Fitting a Nanobody to an Acidic Face of Acyl Carrier Protein

An acidic protein surface poses a chemical problem for any binder. Its carboxylates are well solvated and must be compensated when covered, while the hydrocarbon side chains between them need close nonpolar partners. The target here, a bacterial acyl carrier protein, presented such a mixture across two helices and the loop residues between them. The binder was a nanobody of 126 residues.

Target sequence: MSVDTKVKDILLEILDIKEEDIVPTATFIDDLGATSIDLVEIFTAFENTFNVRIDSQAGGKVKTVQDAIDLVQAALTQKGAAS

Starting nanobody: EVQLVESGGGLVQPGGSLRLSCAASGRTSSIRAMAWFRQAPGQEREFVAGIRIKFNVILYADSVRGRFTNSRDNSKNTLYLQMNSLRAEDTAVYYCAARSKSGSLRYIIRGEDLYWGQGTLVTVSS

Computed backbone of the complex, before any changes:
């Protein structure tokens, strides 16, 4: 299952949105209606699902769905380099 | 349809530890999230720790982060709160809560559409 697919699954479970709302440019706060607590929940779900760590500074820069996908992919790349 | 029973409360000295349990019964397969709340005398009930069962997402209030560990035994439908390095300000009645409706943990934090236990008293005093 791809990073994109797993990210979408997490967003659909946590946020009250439709799959069609999840486009790369959609912002979590303005477009998807996420609160700061929702973002904490989402990023923790990413960490657990992908077995990676996401620091608060990197998470704080995420605005869009694509930003989140890029963050997860970067964390996975770094995890593979460290193993 | 969901019943929650807390146990494990008691009197403990500052710096001590306690482990709380919350046993769920009834329609437990419908539970999507569980949490601990606490209420000190004269205060509003406040969120302590929560868990989203899918993806095993655990959130903590800032005041307890690093000292409390929230965990769940899926096979027994039991939520645990391991409380370490206890302080006088942790004194409260601790309540277990569960939510069967979908949505983010923000709804459980807000106290919306929850099943509640009766509470267990934790007293931290020298």

All structures were computed rather than measured, so every effect on binding is a prediction. Residues are numbered sequentially along each chain, without an antibody numbering scheme.

At the start, the binder's Arg32, in CDR1, formed a salt bridge with the target's Glu13. CDR2 lay against both helices, with Val57 resting on the target's Glu41, Thr44 and Ala45, while CDR3 reached target residues Ile14, Thr35, Ile37, Asp38 and Glu41. Each trial edited the best design so far and was compared with it.

The first trial placed F55L on the binder, and predicted binding went down. Phe55, in CDR2, had rested against the target's Ile10, Glu13 and Ala45, with a backbone hydrogen bond to Asn48. Leucine kept these contacts and also touched the target's Ile14, while the binder's Ser104 left Ile14 and gained a hydrogen bond to Glu41. The contacts alone did not explain the loss, although a flat ring may cover this patch better than a smaller, branched side chain. Phe55 stayed.

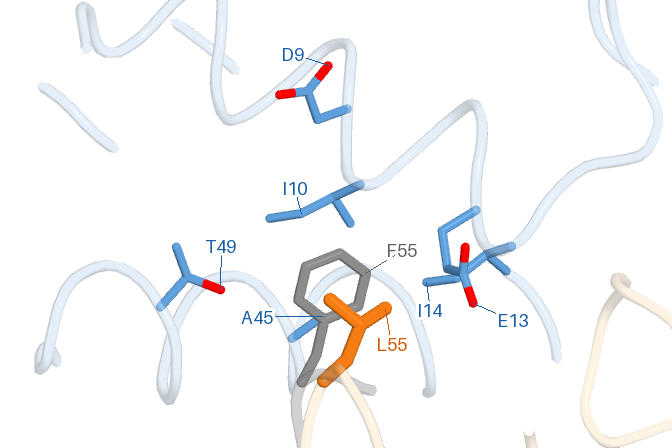
F55L near target Asp9, Ile10, Glu13, Ile14 and Ala45, with the old side chain in gray, the new one in orange and target residues in blue. Only one of the repeated predictions is pictured each time, with dashes for its possible hydrogen bonds; the text goes by what most predictions agree on, which may be fewer bonds.

The second trial combined I58W and I109F, which left the predicted stability of the complex about the same. Position 58, in CDR2, made no lasting contact with either side chain. In CDR3, Ile109 had touched the target's Ile37, whereas phenylalanine did not. Among other shifts, the binder's Arg52 exchanged its salt bridge with the target's Glu13 for a hydrogen bond to that residue's backbone. Neither added ring found a partner, and neither was kept.

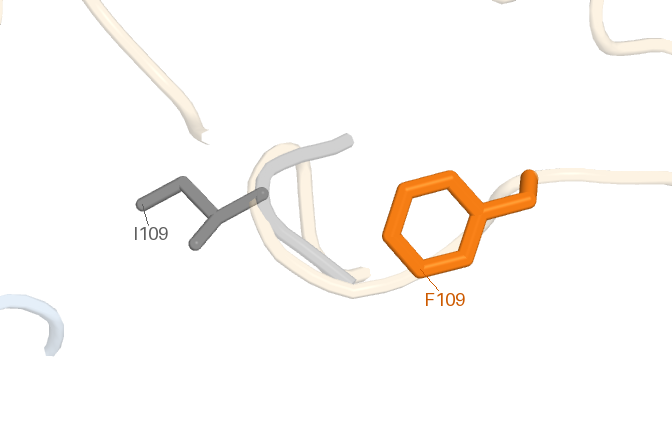
I109F, with the old binder superimposed on the new pose and no target residue near enough to draw.

In the third trial, R52Q produced tighter predicted binding. Arg52, in CDR2, had formed salt bridges with the target's Glu13 and Glu41 and lain against Ile14. Glutamine only grazed these residues, and the binder's Ser104 lost its hydrogen bond to the target's Asp38. A gain with less contact has no obvious explanation. Possibly the bulky, charged arginine cost more to accommodate and desolvate than its salt bridges repaid. Gln52 was carried forward.

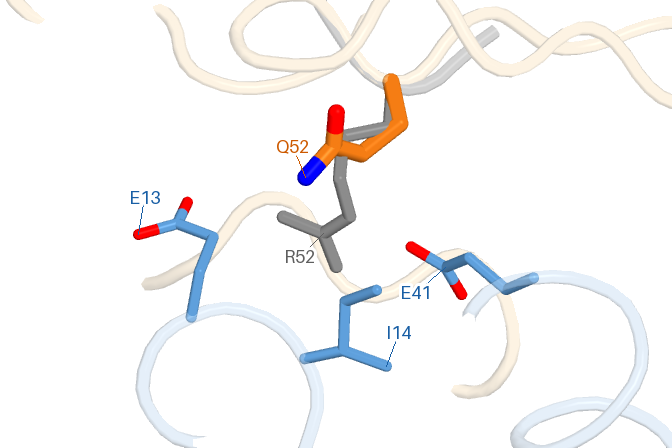
R52Q beside target Glu13, Ile14 and Glu41.

For the fourth trial, the model suggested that S102R with D113G enhanced recognition of the target. Ser102, in CDR3, had made no persistent contact. Arginine lay along the target's Glu13, hydrogen-bonded to the backbone of Leu12 and Leu15, and formed a salt bridge with Asp16. Its guanidinium group suited this spot, where a helix ends and backbone carbonyls are often available. The binder's Gly103 and Ser104 also paired their backbones with the target's Glu13 and Ile14, and Ser104 regained Asp38.

Position 113 stayed out of contact, but removing its negative charge may have eased repulsion from the acidic target. The two effects could not be separated, and both edits were kept.

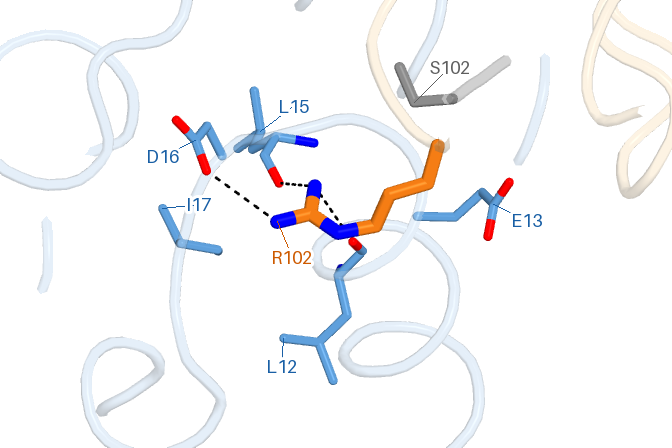
S102R beside target Leu12, Glu13, Leu15, Asp16 and Ile17.

The fifth trial put R102E and L105P on the binder, and predicted binding fell sharply. No reliable pose emerged, so the new contacts were unknown. Glutamate would bring negative charge to where arginine had met the target's Asp16 and backbone. Leu105, also in CDR3, had lain against the target's Glu41 and hydrogen-bonded to it through the backbone, whereas proline has no amide hydrogen to donate. Either edit could have been responsible, and both were dropped.

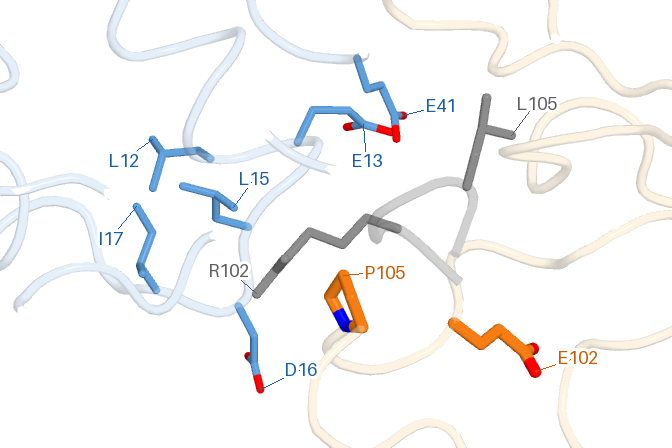
R102E and L105P, superimposed on the earlier design's pose, near target Glu13, Leu15, Asp16 and Glu41.

In the sixth trial, R32K left the modeled complex about as stable as before. The binder's Arg32 had formed a salt bridge with the target's Glu13, which the shorter lysine scarcely reached. The binder's Lys54 took up a bridge to Glu13, perhaps compensating, while Arg102 lost its bridge to the target's Asp16. These charge pairs seemed able to rearrange at little cost. Arg32 was retained.

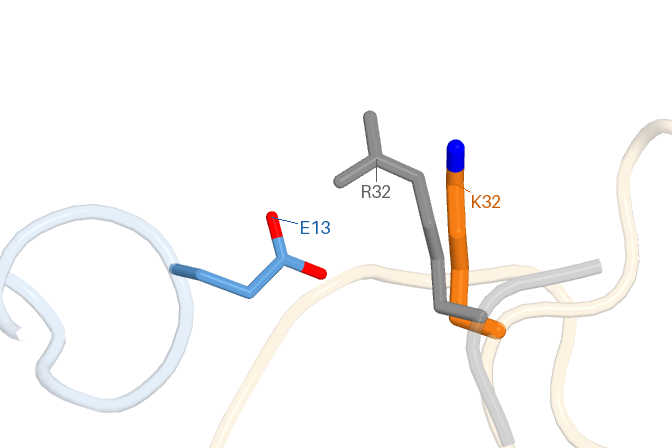
R32K beside target Glu13.

The seventh trial paired S104L with L105K and produced much looser predicted binding. The binder's Ser104 had linked both helices, bonding backbone to backbone with the target's Ile14 and forming hydrogen bonds to Asp38 and Glu41. Leucine, which has no hydroxyl, held no stable contact there. Lys105 left the target's Glu41 for Thr35 and the backbone of Gly33, and the binder's Arg106 no longer lay against Thr35 and Asp38. This stretch of CDR3 had apparently slipped from its seat, and the pair was discarded.

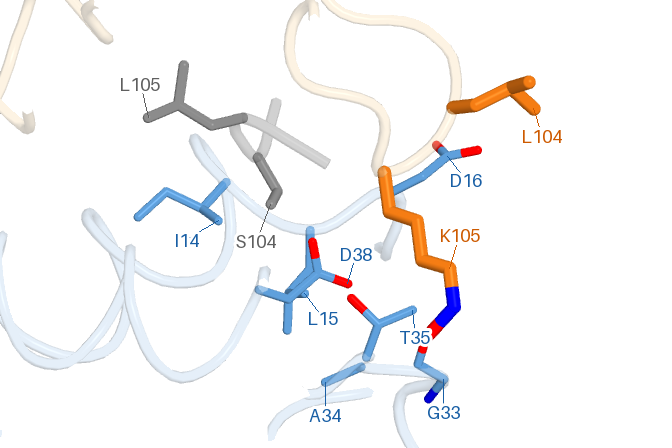
S104L and L105K, with the old binder superimposed on the new pose, near target Ile14, Gly33, Thr35 and Asp38.

In the eighth trial, the model indicated that R102F with R106N hindered recognition. Phenylalanine rested on the target's Leu15 and Asp16 but could not reproduce the hydrogen bonds or salt bridge of Arg102. Asn106 hydrogen-bonded to the target's Thr35 and touched Ile37 and Asp38, but lacked the salt bridge Arg106 had made with Asp38. The binder's Ser104 also lost its bonds to Ile14 and Glu41. Neutral contacts seemed a poor exchange for charged ones here, though neither edit was tested alone. Both arginines stayed.

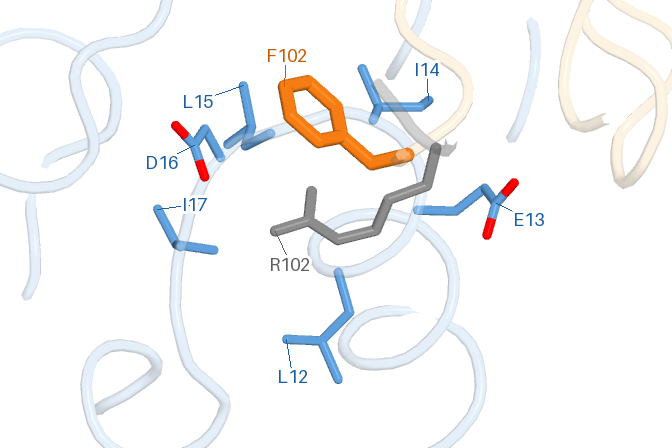
R102F beside target Leu12, Glu13, Leu15 and Asp16.

With K54P on the binder in the ninth trial, predicted binding was essentially flat. Lys54, in CDR2, had formed a salt bridge with the target's Asp9 and leaned on Glu13. Proline kept only the Glu13 contact, and the binder's Arg102 lost its hydrogen bonds to the target backbone. The Asp9 bridge was probably worth little, although a stiffer loop might have offset the losses. The edit was not adopted.

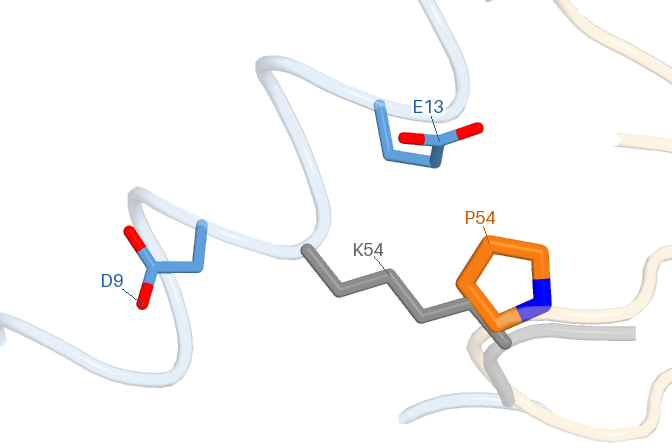
K54P beside target Asp9 and Glu13.

In the tenth trial, S104H strongly destabilized the predicted complex. Histidine hydrogen-bonded to the backbone of the target's Glu13, Ile14 and Leu15 and lay against Ile14, Leu15 and Asp16. However, serine's bonds to Asp38 and Glu41 were gone, as was the backbone pairing of the binder's Gly103 with Glu13. As a lone edit, this isolated position 104. Neither histidine here nor leucine earlier reached those carboxylates, which suggested a need for a small hydroxyl side chain. Ser104 remained.

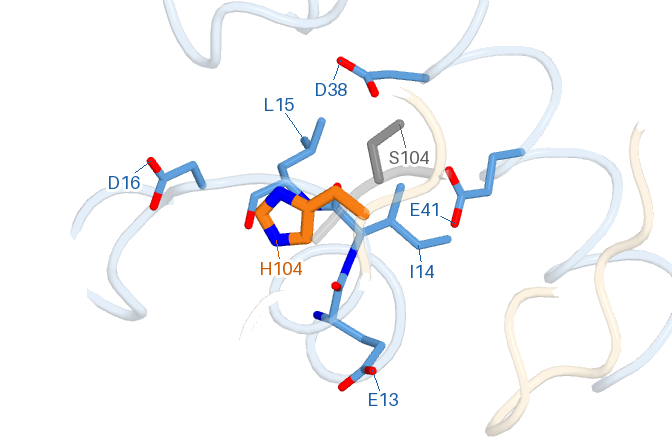
S104H among target Glu13, Ile14, Leu15, Asp16, Asp38 and Glu41.

The eleventh trial combined F55Y and I108V and gave tighter predicted binding. Tyrosine preserved the ring's contacts with the target's Ile10, Glu13 and Ala45 and the backbone bond to Asn48. It no longer touched Asp9, to which the binder's Lys54 also lost its salt bridge. Position 108, in CDR3, had no regular target contact before or after. No new interaction accounted for the gain, and neither edit could be credited alone. Both were carried forward.

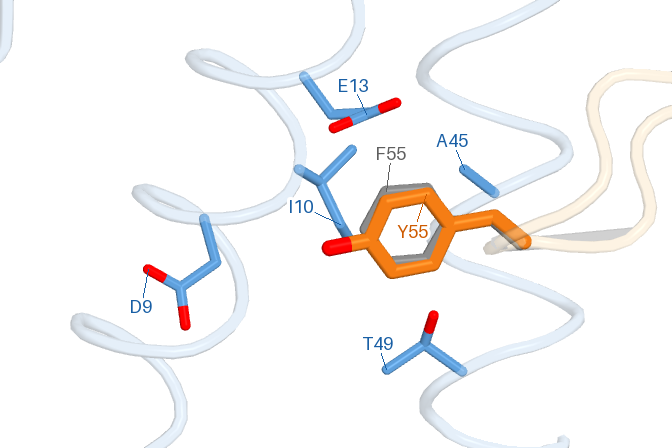
F55Y beside target Asp9, Ile10, Glu13, Ala45 and Thr49.

For the twelfth trial, the model suggested that L105N severely hindered recognition. The binder's Leu105 had met the target's Glu41 through both packing and a backbone hydrogen bond, and with asparagine no dependable pose was found. Asparagine retains the backbone amide, so the side chain itself seemed to matter. Leucine may shield that hydrogen bond or hold the loop in shape. It was retained.

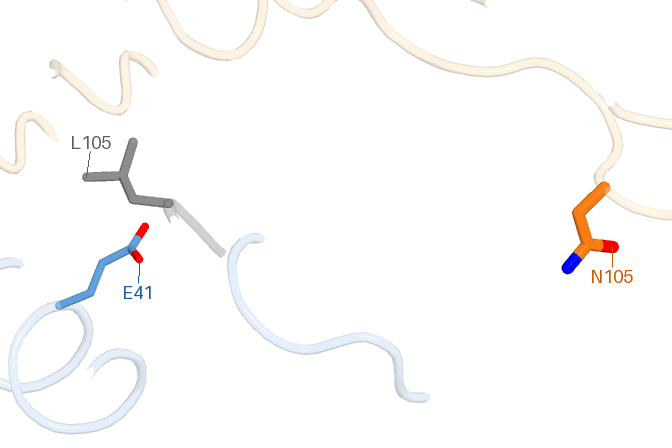
L105N, superimposed on the earlier design's pose, beside target Glu41.

The thirteenth trial put Y55F and K101I on the binder, and predicted binding stayed about level. Phenylalanine kept tyrosine's contacts and again touched the target's Asp9, and the binder's Lys54 recovered its bridge to that residue. Position 101, in CDR3, engaged the target with neither side chain. Unless the edits offset each other, the tyrosine hydroxyl contributed little. The best design so far kept Tyr55 and Lys101.

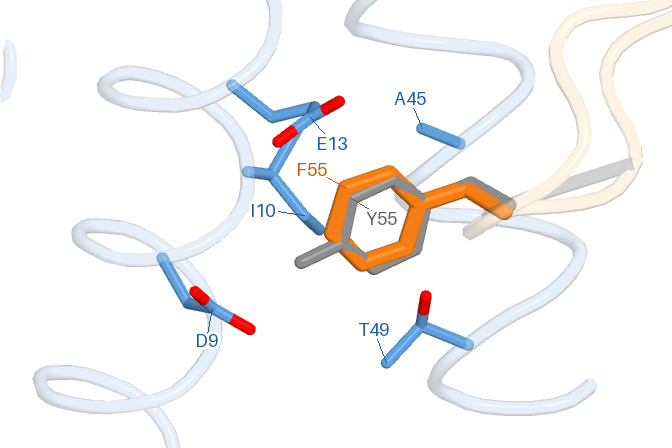
Y55F beside target Asp9, Ile10, Glu13, Ala45 and Thr49.

In the fourteenth trial, L59H with L105R greatly destabilized the predicted complex, and the binder adopted a different pose. Leu59, in CDR2, had only brushed the target's Ile37 and Val40, whereas histidine rested on Val40 and Thr44. Arg105 lost leucine's hold on the target's Glu41 and made just a glancing contact with Asp16. Although the edits were not separated, the result fitted the other replacements of Leu105, and a positive charge there again failed to pair with Glu41. Neither edit was kept.

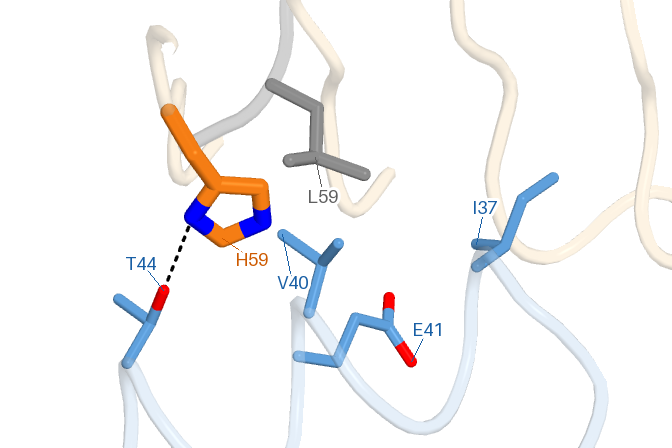
L59H beside target Ile37, Val40, Glu41 and Thr44.

In the fifteenth trial, G103E produced looser predicted binding. Glutamate preserved the backbone hydrogen bond between this CDR3 position and the target's Glu13 and added no contact. The cost may have come from placing a carboxylate near an acidic surface, or from straining a backbone conformation that suited glycine. Gly103 stayed.

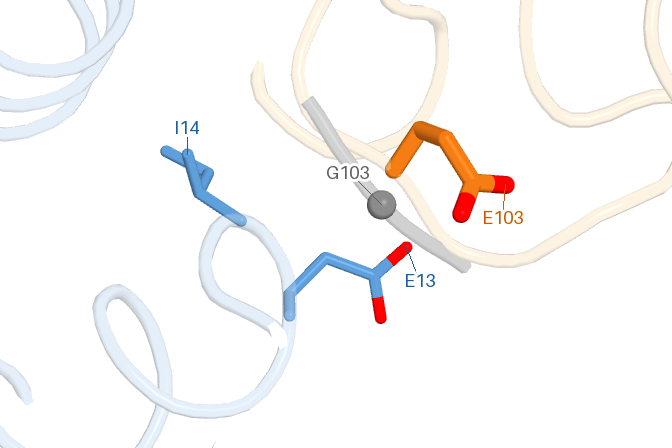
G103E beside target Glu13 and Ile14.

For the sixteenth trial, the model indicated that N56G with R102S hindered recognition. In CDR2, glycine kept the backbone hydrogen bond that Asn56 had made to the target's Asn48. Ser102 lost arginine's contacts with the target's Leu12, Glu13 and Leu15. The binder's Gly103 and Ser104 also lost their backbone pairing with the target, and Ser104 released Asp38. This reversal of the fourth trial's contacts suggested that Arg102 helped seat the loop, although added flexibility at Gly56 could also have contributed. Both edits were dropped.

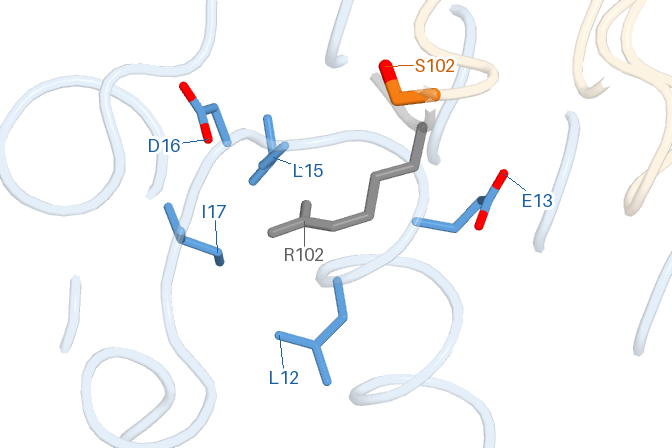
R102S beside target Leu12, Glu13, Leu15, Asp16 and Ile17.

The best design overall came from the eleventh trial and carried R52Q, F55Y, S102R, I108V and D113G. It was predicted to bind far better than the starting nanobody, with a confidently modeled interface.

Final nanobody: EVQLVESGGGLVQPGGSLRLSCAASGRTSSIRAMAWFRQAPGQEREFVAGIQIKYNVILYADSVRGRFTNSRDNSKNTLYLQMNSLRAEDTAVYYCAARSKRGSLRYVIRGEGLYWGQGTLVTVSS

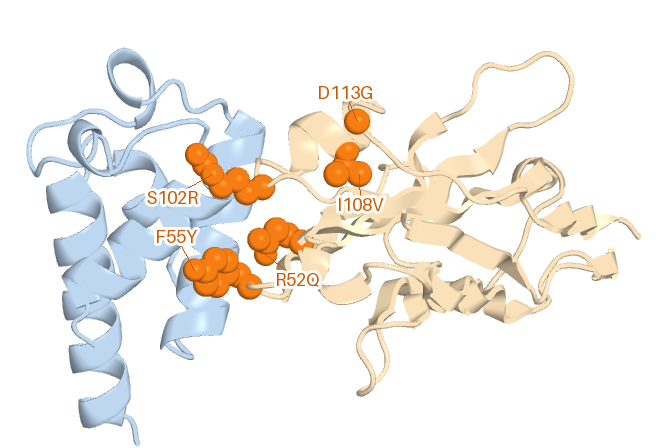
The whole final complex, with the target in pale blue, the binder in pale orange and side chains that differ from the start as orange spheres.

The predictions favored an interface built on binder positions 102 to 106. Arg102 lay along the target's Glu13 and bonded to the backbone of Leu12 and Leu15, Gly103 paired with the backbone of Glu13, and the small, polar Ser104 linked Ile14 with Asp38 and Glu41. Nonpolar Leu105 covered Glu41, and Arg106 formed a salt bridge with Asp38. Evidence from single edits was strongest for Ser104 and Leu105, while support for these arginines came from paired edits. In CDR2, the models favored an aromatic ring at 55 over the target's Ile10, Glu13 and Ala45, and glutamine over arginine at 52.

The predictions argued against bulky side chains at binder position 104, replacement of Leu105 by polar or charged residues or proline, and acidic residues at 103 and probably 102. They did not reward every charge pair, since the salt bridges from positions 32, 52 and 54 could each be given up without a predicted penalty. On this acidic face, they favored positive charge where it accompanied a closely seated CDR3 backbone.